Antibody Fv variants against a DUF3509 domain-containing protein

This site on a DUF3509 domain-containing protein from Gammaproteobacteria poses a mixed chemical problem. A loop rich in arginine and proline lies beside strands bearing small polar and aliphatic side chains, and a second loop adds aspartate and threonines. A binder has to accommodate charge, exposed backbone and nonpolar surface together.

Target sequence: MENGHRQLVEKLFAPLRATFSRPRPDGSVVLSLIDEADTTAYSRVLQKLQINDSNAFNQSLEDIRLELAVRAGNIPAEMRKVLKEQDSIISYHHA

Starting design: VH: QVQLVQSGAEVKKPGASVKVSCKGSGYTFTSYSIHWVRQAPGQRLEWIGEIYPGKGSTYYNQKFKGRVTLTVDISASTAYMELSSLRSEDTAVYYCAREYYDDDYLDALDVWGQGTLVTVSS VL: DVVMTQSPLSLPVTPGEPASISCRSSQSLVLGKNISQLNWYLQKPGQSPQLLIYGASNRASGVPDRFSGSGSGTDFTLKISRVEAEDVGVYYCMQTLFNPLTFGQGTKVEIK

Structure prediction before any mutation:
């Protein structure tokens, strides 16, 4: 699902743009977060279930948030716990 | 070795439908998507849509949605494109092409059929 | 729709000389490991298109090394280091990231 997922990801990871690849034969897609210099800041393969199930999708986004925060060297232990617990802040997109 | 072979040329009247076939050989048919692309005389290539033979999933250029139907017959390793409500501007060569996709997120239409001329005239 | 713009649209060349074709995308085509989803095709007279370059810079199997692709994001170039008679035809760039997949207008390469 293209527009709803992209809009949610871009809201969560502003100012990064989100790009989803077209589906592979197994239904997986590549999610890329692109910075203002047009450089990939993050990239991940999402499986068919992670795209089609809102809970799995939200968990994937929380995993990405944590990974980016760790790379920035900016994660105290309390923040890592909070990021892991925030899977409910991501709205389900009705088709 | 890997081949896509298309059905022969068609002449149709406005309002009719056409169904073009594309038979794949030399590879595992269900492992690759098939794309359809057309080219009107002297014009650029125009993407119509794609079908994933294993699951039958289809994705269409919105310009053609409602007039085009992509299907497959897995047992015959054949993809089909049916275009309905034909108009003179649908006169074009219609190609099928296989999409190859690798682990580095690279994709390409690496094998093309020979093309099928569809002429729509009164 | 993502608009792909090629320049020039007509390119007469002398055999043995270099040729260069520009392609510009209305949106960035970057995906994954900074790979741009941009392909180049050659359509020789009377033939179906054939893949030359994928991922902006990777030569397809069997394509001579005189063909090279470069660029990233929105601006791409196909170069032919020494044009041969067999290289005549129409060259298309194509983006594969956004639905609908879209092609450039084509660049007709002819021998002068």
């Amino acid at each position: 699902m293209e527009n709803g997922h992209r809009q949610l990801v871009e809201k969560l990871f502003a100012p990064l743009r989100a790009t989803f690849s077209r589906p592979r034969p197994d239904g997986s897609v590549v999610l890329s977060l692109i910075d203002e210099a047009d450089t990939t800041a993050y990239s991940r393969v999402l499986q068919k279930l992670q795209i089609n199930d809102s809970n799995a999708f939200n968990q994937s986004l929380e995993d990405i948030r944590l990974e980016l925060a760790v790379r920035a060297g900016n994660i105290p232990a309390e923040m890592r716990k909070v990021l892991k617990e925030q899977d409910s802040i991501i709205s389900y997109h009705h088709a | 070795q890997v081949q896509l072979v298309q059905s022969g040329a068609e002449v149709k009247k406005p309002g009719a439908s056409v169904k073009v076939s594309c038979k794949g050989s030399g590879y595992t048919f269900t492992s690759y998507s098939i794309h359809w692309v057309r080219q009107a005389p002297g014009q650029r290539l125009e993407w119509i849509g794609e079908i994933y033979p294993g699951k039958g999933s289809t994705y269409y250029n919105q310009k053609f949605k409602g007039r085009v139907t992509l299907t497959v017959d897995i047992s015959a390793s054949t993809a089909y494109m049916e275009l309905s409500s034909l108009r003179s501007e649908d006169t074009a060569v219609y190609y099928c092409a296989r999409e190859y996709y690798d682990d580095d997120y690279l994709d390409a239409l690496d094998v093309w059929g020979q093309g099928t001329l569809v002429t729509v005239s009164s | 729709d993502v608009v792909m713009t090629q320049s020039p649209l007509s390119l007469p060349v002398t055999p043995g000389e270099p040729a260069s074709i520009s392609c510009r995308s209305s949106q960035s085509l970057v995906l994954g490991k900074n790979i741009s989803q941009l392909n180049w095709y050659l359509q020789k007279p009377g033939q179906s298109p054939q893949l030359l370059i994928y991922g902006a810079s990777n030569r397809a199997s069997g394509v001579p090394d005189r063909f090279s692709g470069s660029g990233s994001g929105t601006d791409f170039t196909l170069k032919i280091s020494r044009v041969e008679a067999e290289d005549v035809g129409v060259y298309y760039c194509m983006q594969t990231l956004f639905n609908p997949l879209t092609f450039g207008q084509g660049t007709k390469v002819e021998i002068k």

All structures here are modelled, and every statement about binding is a prediction drawn from those models, with nothing measured. Binder residues carry H: or L: for the heavy or light chain, target residues have no prefix, and numbering is sequential along each chain.

At the start, H:E50, H:E99 and H:D107 form salt bridges with R22, while heavy-chain tyrosines lie against P23, R24 and P25. CDR-L1 reaches across the strands to D38 and T40, and CDR-L3 meets T19 and R22. Each mutant is made from the best design so far and compared with it.

Mutant 1. H:S31->W + H:Y52->Q changes a CDR-H1 serine with no stable contact and a CDR-H2 tyrosine that rests on P25 and hydrogen-bonds to the P23 backbone. Predicted affinity decreases, and the starting design stays. The mutant cannot be placed reliably on the target. Losing a ring against proline is a plausible cost, though the added tryptophan could also be responsible.

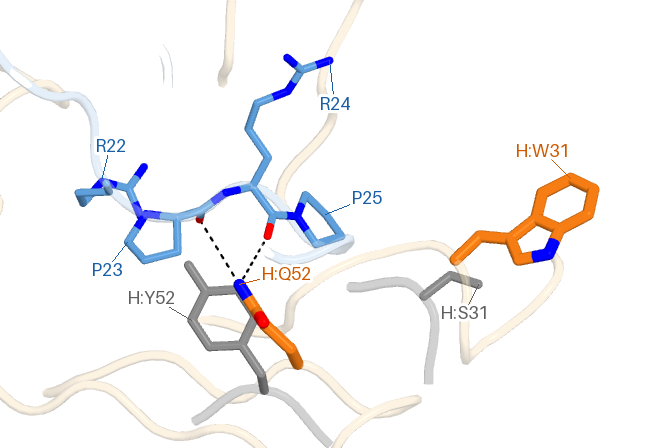
H:Y52->Q and H:S31->W with R22, P23, R24 and P25, showing old side chains in gray, new ones in orange and target residues in blue. Each close-up shows one of several predicted models, with close polar atoms joined by dashes; the text follows the consensus of the predictions, so the two can differ.

Mutant 2. In H:Y101->H + L:F98->Q, the CDR-H3 tyrosine being replaced lies against R24 and hydrogen-bonds to it, while the CDR-L3 phenylalanine has no lasting partner. The modelled interaction gets much stronger, and both substitutions are carried forward. H:H101 sits against P25, and L:Q98 hydrogen-bonds to the F20 backbone. R24 gains a salt bridge with H:D107 and a hydrogen bond to the H:D102 backbone, perhaps because the smaller ring makes room. These gains apparently outweigh lost contacts with V45 and D38, but neither substitution can be credited alone.

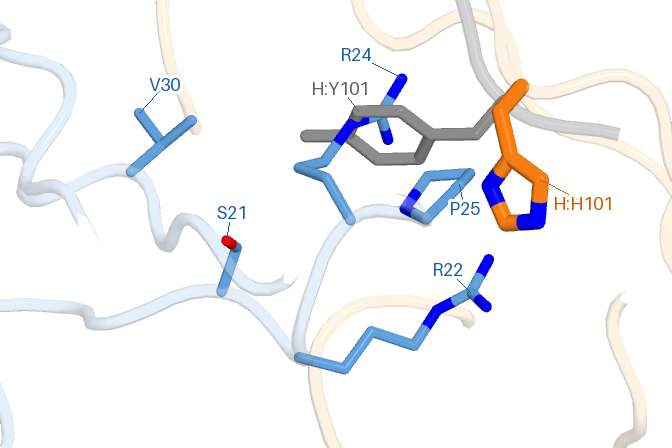
H:Y101->H with S21, R22, R24, P25 and V30.

Mutant 3. H:H101->I + L:N34->H replaces the histidine on P25 and a CDR-L1 asparagine that touches T39 and hydrogen-bonds to the backbone and side chain of T40. The pair is expected to hurt badly and is dropped. No dependable binding geometry emerges. Histidine may be unable to reproduce the amide's hydrogen bonds, and a branched isoleucine may fit CDR-H3 poorly.

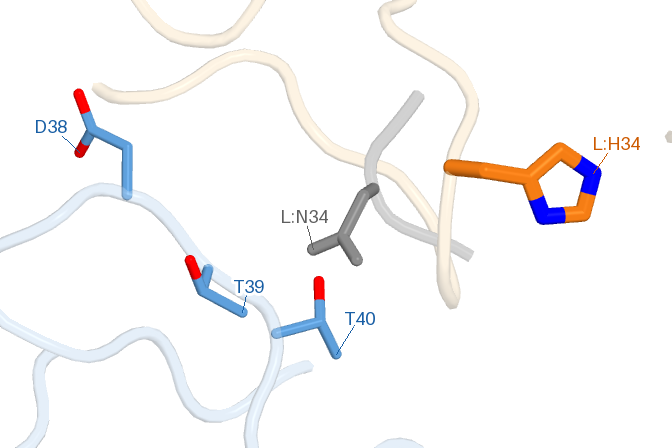
L:N34->H beside D38, T39 and T40.

Mutant 4. H:K55->E + H:H101->V alters two neighbours of P25: the CDR-H2 lysine grazes it, and the histidine rests on it. Predicted affinity decreases sharply, so neither is kept. The model is too uncertain to show new contacts. Valine branches close to the backbone as isoleucine does, which suggests a shared problem, but the charge reversal confounds the comparison.

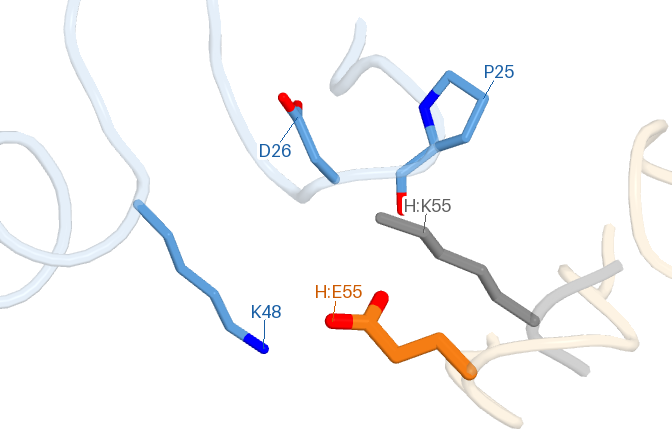
H:K55->E with P25, D26 and K48.

Mutant 5. L:V30->S + L:L31->Y changes the aliphatic pair in CDR-L1. The valine contacts I34 and D38, with its backbone bonded to T19, and the leucine covers S21 and V30. The modelled interaction gets far weaker, and the mutant is set aside. Without a trustworthy pose, one can only infer that serine offers too little nonpolar surface, or tyrosine too much bulk, for these strands.

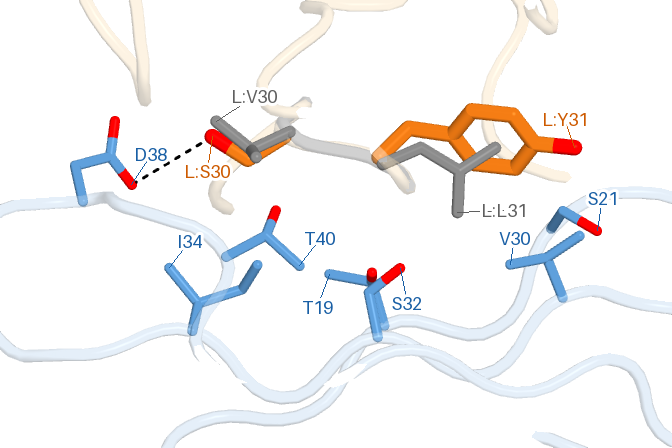
L:V30->S and L:L31->Y with T19, S21, V30, I34 and D38.

Mutant 6. H:H101->K + L:S28->T exchanges the histidine on P25 and a CDR-L1 serine that only brushes R17, T19, I34 and D38. Predicted affinity increases, making this the best design so far. L:T28 lies against R17 and hydrogen-bonds to D38, while H:K101 lies along R24 despite the like charge of nearby R22. The closer packing may pay for that repulsion, and for losing the H:E50 salt bridge to R22 and the L:Q98 bond to F20.

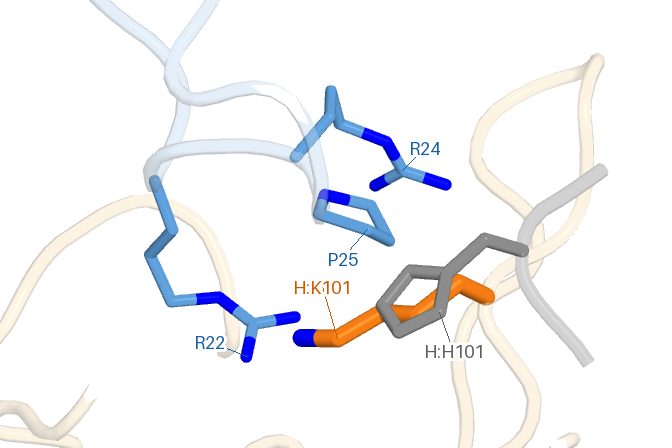
H:H101->K beside R22, R24 and P25.

Mutant 7. H:D104->P + L:L97->Y replaces a CDR-H3 aspartate with no regular contact and the CDR-L3 leucine that rests on T19 and pairs backbone to backbone with R22. This is expected to hurt greatly, and mutant 6 stands. The complex has no reliable arrangement. Proline might distort the heavy-chain loop, or the aromatic ring might crowd the strand around T19.

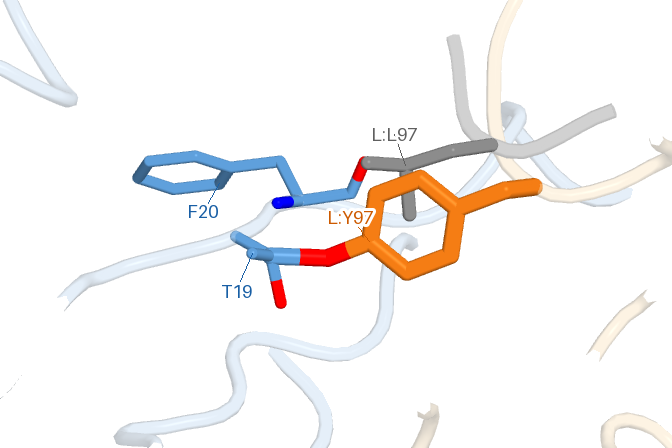
L:L97->Y beside T19 and F20.

Mutant 8. L:T28->Y + L:N34->Y puts rings in place of the threonine that meets R17 and D38 and the asparagine that holds T39 and T40. A large decrease in predicted affinity rules the pair out. L:Y28 still touches R17 and D38 but lacks the hydrogen bond, and L:Y34 finds no stable contact. The H:E50 salt bridge returns, yet losing polar contacts along the D38 to T40 loop probably costs more.

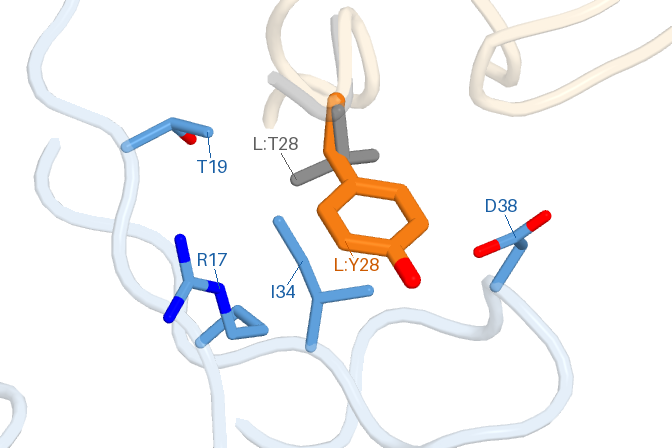
L:T28->Y with R17, T19, I34 and D38.

Mutant 9. L:T28->W + L:L31->V + L:N34->Q changes those same two residues, along with the leucine over S21 and V30. The modelled interaction gets much weaker, and none is retained. Tryptophan contacts R17 and D38 without a hydrogen bond, and valine no longer reaches S21. Glutamine keeps T39 but bonds to the D38 backbone in place of T40. Side-chain length seems to matter here even when the chemistry is conserved.

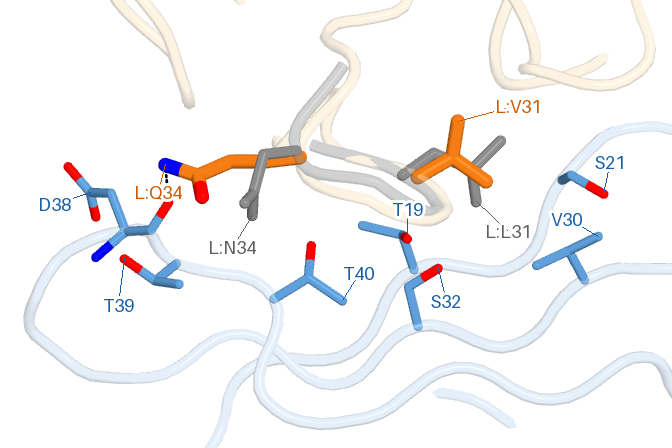
L:N34->Q and L:L31->V with S21, V30, D38, T39 and T40.

Mutant 10. H:D102->E + L:T96->Q lengthens two residues that hydrogen-bond through their backbones, to R24 and R22 respectively. Predicted affinity decreases, and both are left behind. L:Q96 preserves its bond, but H:E102 does not, and R24 also loses H:K101 and its salt bridge with H:D107. Loosening around R24 is the likely cost, despite gains at R22 and P25.

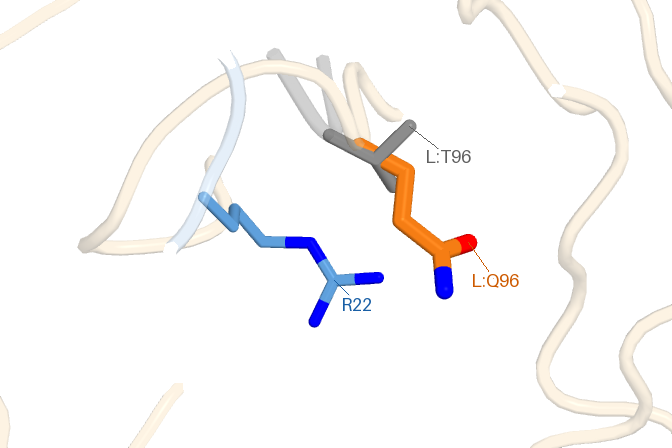
L:T96->Q beside R22.

Mutant 11. H:D102->P + L:T28->S replaces the aspartate whose backbone binds R24 and trims the threonine at R17 and D38. Together they are expected to hurt severely, so the best design so far is unchanged. H:P102 loses the R24 bond, and L:S28 only skims T19 and D38. CDR-H2 also rearranges its contacts, with H:Y52 losing some as H:S57 and H:Y59 gain others. Proline may restrict CDR-H3 unfavorably, although its effect is not isolated.

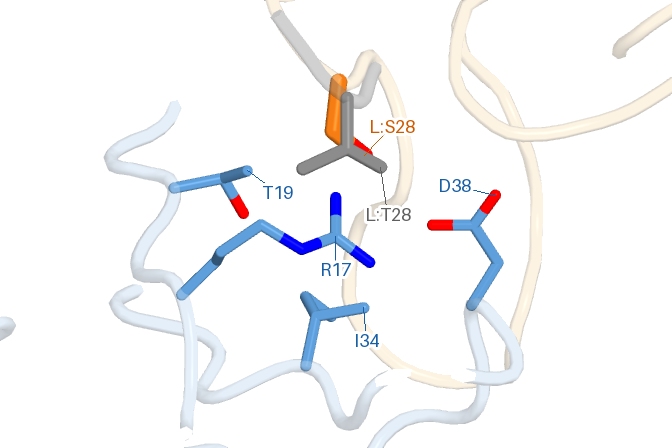
L:T28->S with R17, T19, I34 and D38.

Mutant 12. H:K101->E + L:L97->Y reverses the charge lying against R24 and near R22, and replaces the leucine on T19. Predicted affinity decreases steeply, and the pair is discarded. No pose is convincing enough to interpret. Glutamate looks attractive beside arginines, but it could repel the binder's own acidic residues. The tyrosine, shared with mutant 7, is an equally reasonable suspect.

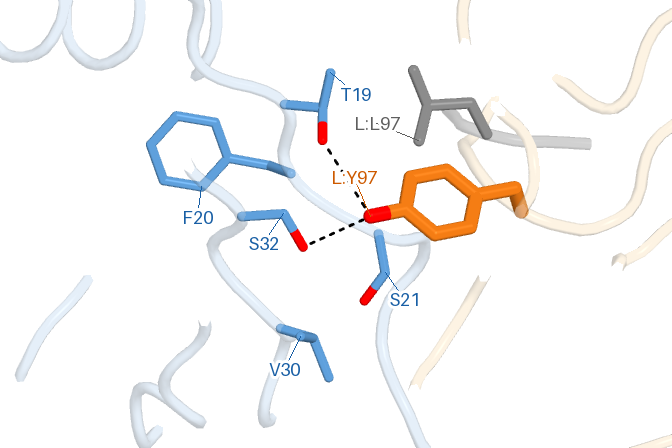
L:L97->Y with T19, F20, S21, V30 and S32.

Mutant 13. H:K55->S + L:L97->W shortens a lysine that now rests on P25 and enlarges the leucine on T19. The modelled interaction gets far weaker, leaving mutant 6 in place. Serine loses P25, while tryptophan hydrogen-bonds to T19 and spreads over S21, V30 and S32. The binder shifts, however, and CDR-L1 loses contacts with R17, T19 and I34. The large ring may gain its contacts at the neighbouring loop's expense.

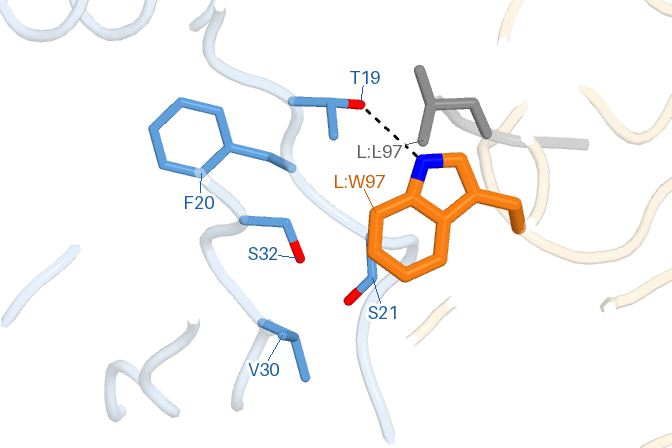
L:L97->W with T19, F20, S21, V30 and S32.

Mutant 14. H:E50->Q + L:T28->Q + L:L31->V alters a glutamate now only marginally touching R22, the threonine at R17 and D38, and the leucine on S21 and V30. The combination is expected to hurt and is not kept. H:Q50 hydrogen-bonds to R22, and L:Q28 keeps the D38 bond while lying on T19 and I34. Valine again misses S21, and R24 loses H:Y52, H:K101 and H:D102. Those losses probably outweigh the gains.

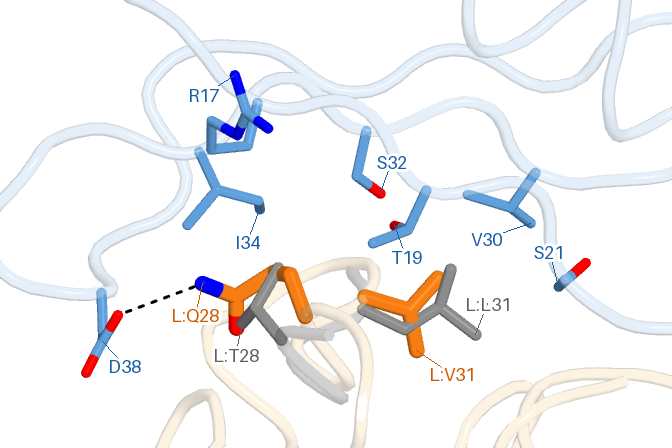
L:L31->V and L:T28->Q with R17, T19, S21, V30, I34 and D38.

Mutant 15. L:K33->P + L:L97->K changes a CDR-L1 lysine with no persistent contact and the leucine on T19. Predicted affinity decreases greatly, and neither goes forward. L:K97 retains the leucine's contacts, and proline just grazes T40, so the local contacts do not explain the result. Farther away, R24 trades H:K101, H:D102 and H:D107 for a salt bridge with H:D104, possibly a poor exchange.

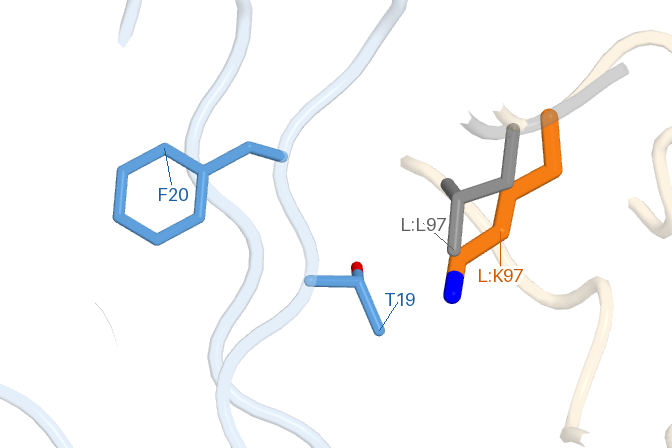
L:L97->K beside T19 and F20.

Mutant 16. H:S57->T + L:T28->S + L:G32->V replaces a CDR-H2 serine without a stable partner, the threonine at R17 and D38, and a glycine whose backbone bonds to S32 and T40. The modelled interaction gets stronger, and all three are carried forward. H:T57 rests on P25 and hydrogen-bonds to its backbone, L:S28 keeps the D38 bond, and L:V32 makes only glancing contacts. The L:L31 backbone bonds to S32 and T40, H:E50 regains its salt bridge, and H:Y59 bonds to the R24 backbone. Better enclosure of the arginine and proline loop plausibly offsets contacts lost by H:Y52 and L:V30.

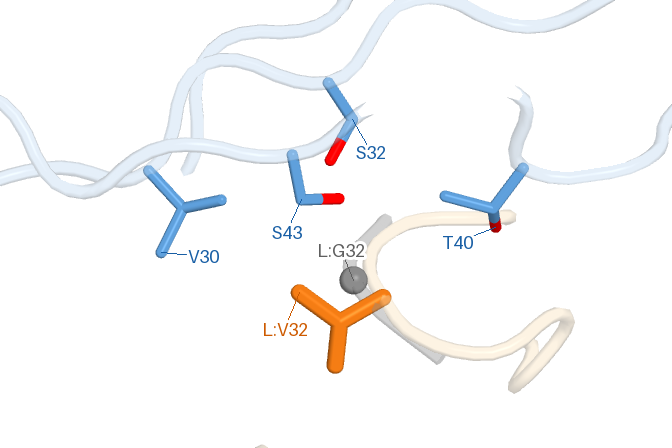
L:G32->V with V30, S32, T40 and S43.

Mutant 17. L:L31->V + L:V32->I shortens the leucine that covers S21 and V30 and bonds through its backbone to S32 and T40, and extends its lightly engaged neighbour. This is expected to hurt substantially, and the pair is dropped. Isoleucine reaches S43, but L:V31 retains only V30. H:T57 also loses P25 and L:S28 its bond to D38, suggesting a disturbance that spreads across the interface.

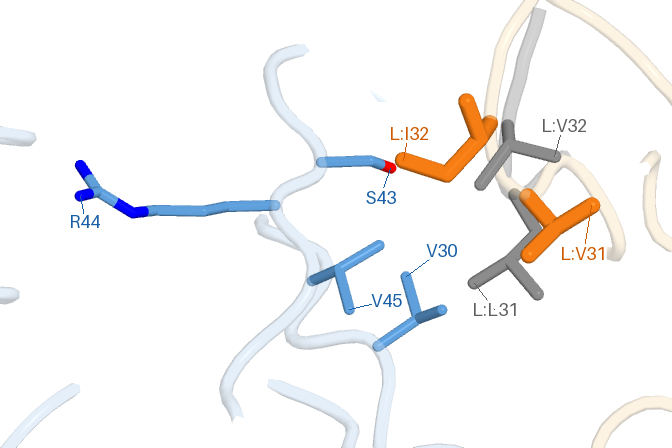
L:L31->V and L:V32->I with V30, S43, R44 and V45, the old binder overlaid on the new pose.

The best design overall is mutant 16, with much higher predicted affinity than the start and a confidently modelled interface. It carries H:S57->T + H:Y101->K + L:G32->V + L:F98->Q, with L:S28 back at its starting identity.

Final design: VH: QVQLVQSGAEVKKPGASVKVSCKGSGYTFTSYSIHWVRQAPGQRLEWIGEIYPGKGTTYYNQKFKGRVTLTVDISASTAYMELSSLRSEDTAVYYCAREYKDDDYLDALDVWGQGTLVTVSS VL: DVVMTQSPLSLPVTPGEPASISCRSSQSLVLVKNISQLNWYLQKPGQSPQLLIYGASNRASGVPDRFSGSGSGTDFTLKISRVEAEDVGVYYCMQTLQNPLTFGQGTKVEIK

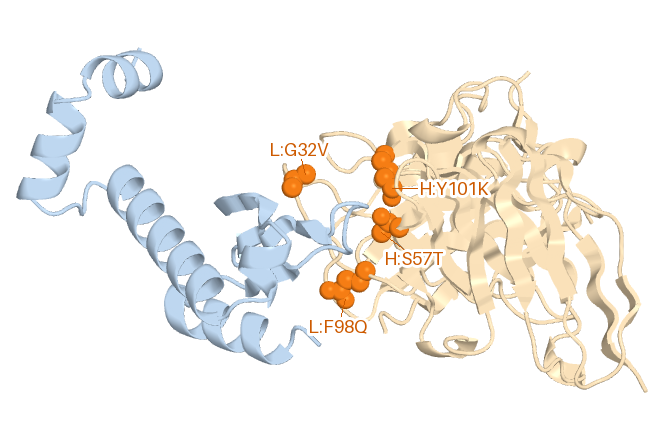
The final complex, with the target pale blue, the binder pale orange and side chains that differ from the start as orange spheres.

The predictions favor acidic side chains around the target's loop arginines: H:E50, H:E99 and H:D107 at R22, with H:D107 and the H:D102 backbone also holding R24. Around P23 and P25 they favor the rings of H:Y52 and H:Y59, and a threonine at H:57 that can both pack and hydrogen-bond. Lysine at H:101 is accommodated despite its charge, perhaps because acids lie nearby.

On the light chain, the predictions favor a close fit of size. Leucines at L:31 and L:97 and valine at L:30 cover the strands. A small hydroxyl side chain at L:28 meets D38, asparagine at L:34 meets T40, and glutamine at L:98 can reach the F20 backbone.

Substitutions always came in groups, so the cautions are inferences. The predictions argue against aromatics at L:28, replacing either leucine or L:N34, altering H:D102, and placing valine, isoleucine or glutamate at H:101. An added contact is not expected to help much if it displaces CDR-L1 or loosens the hold on R24.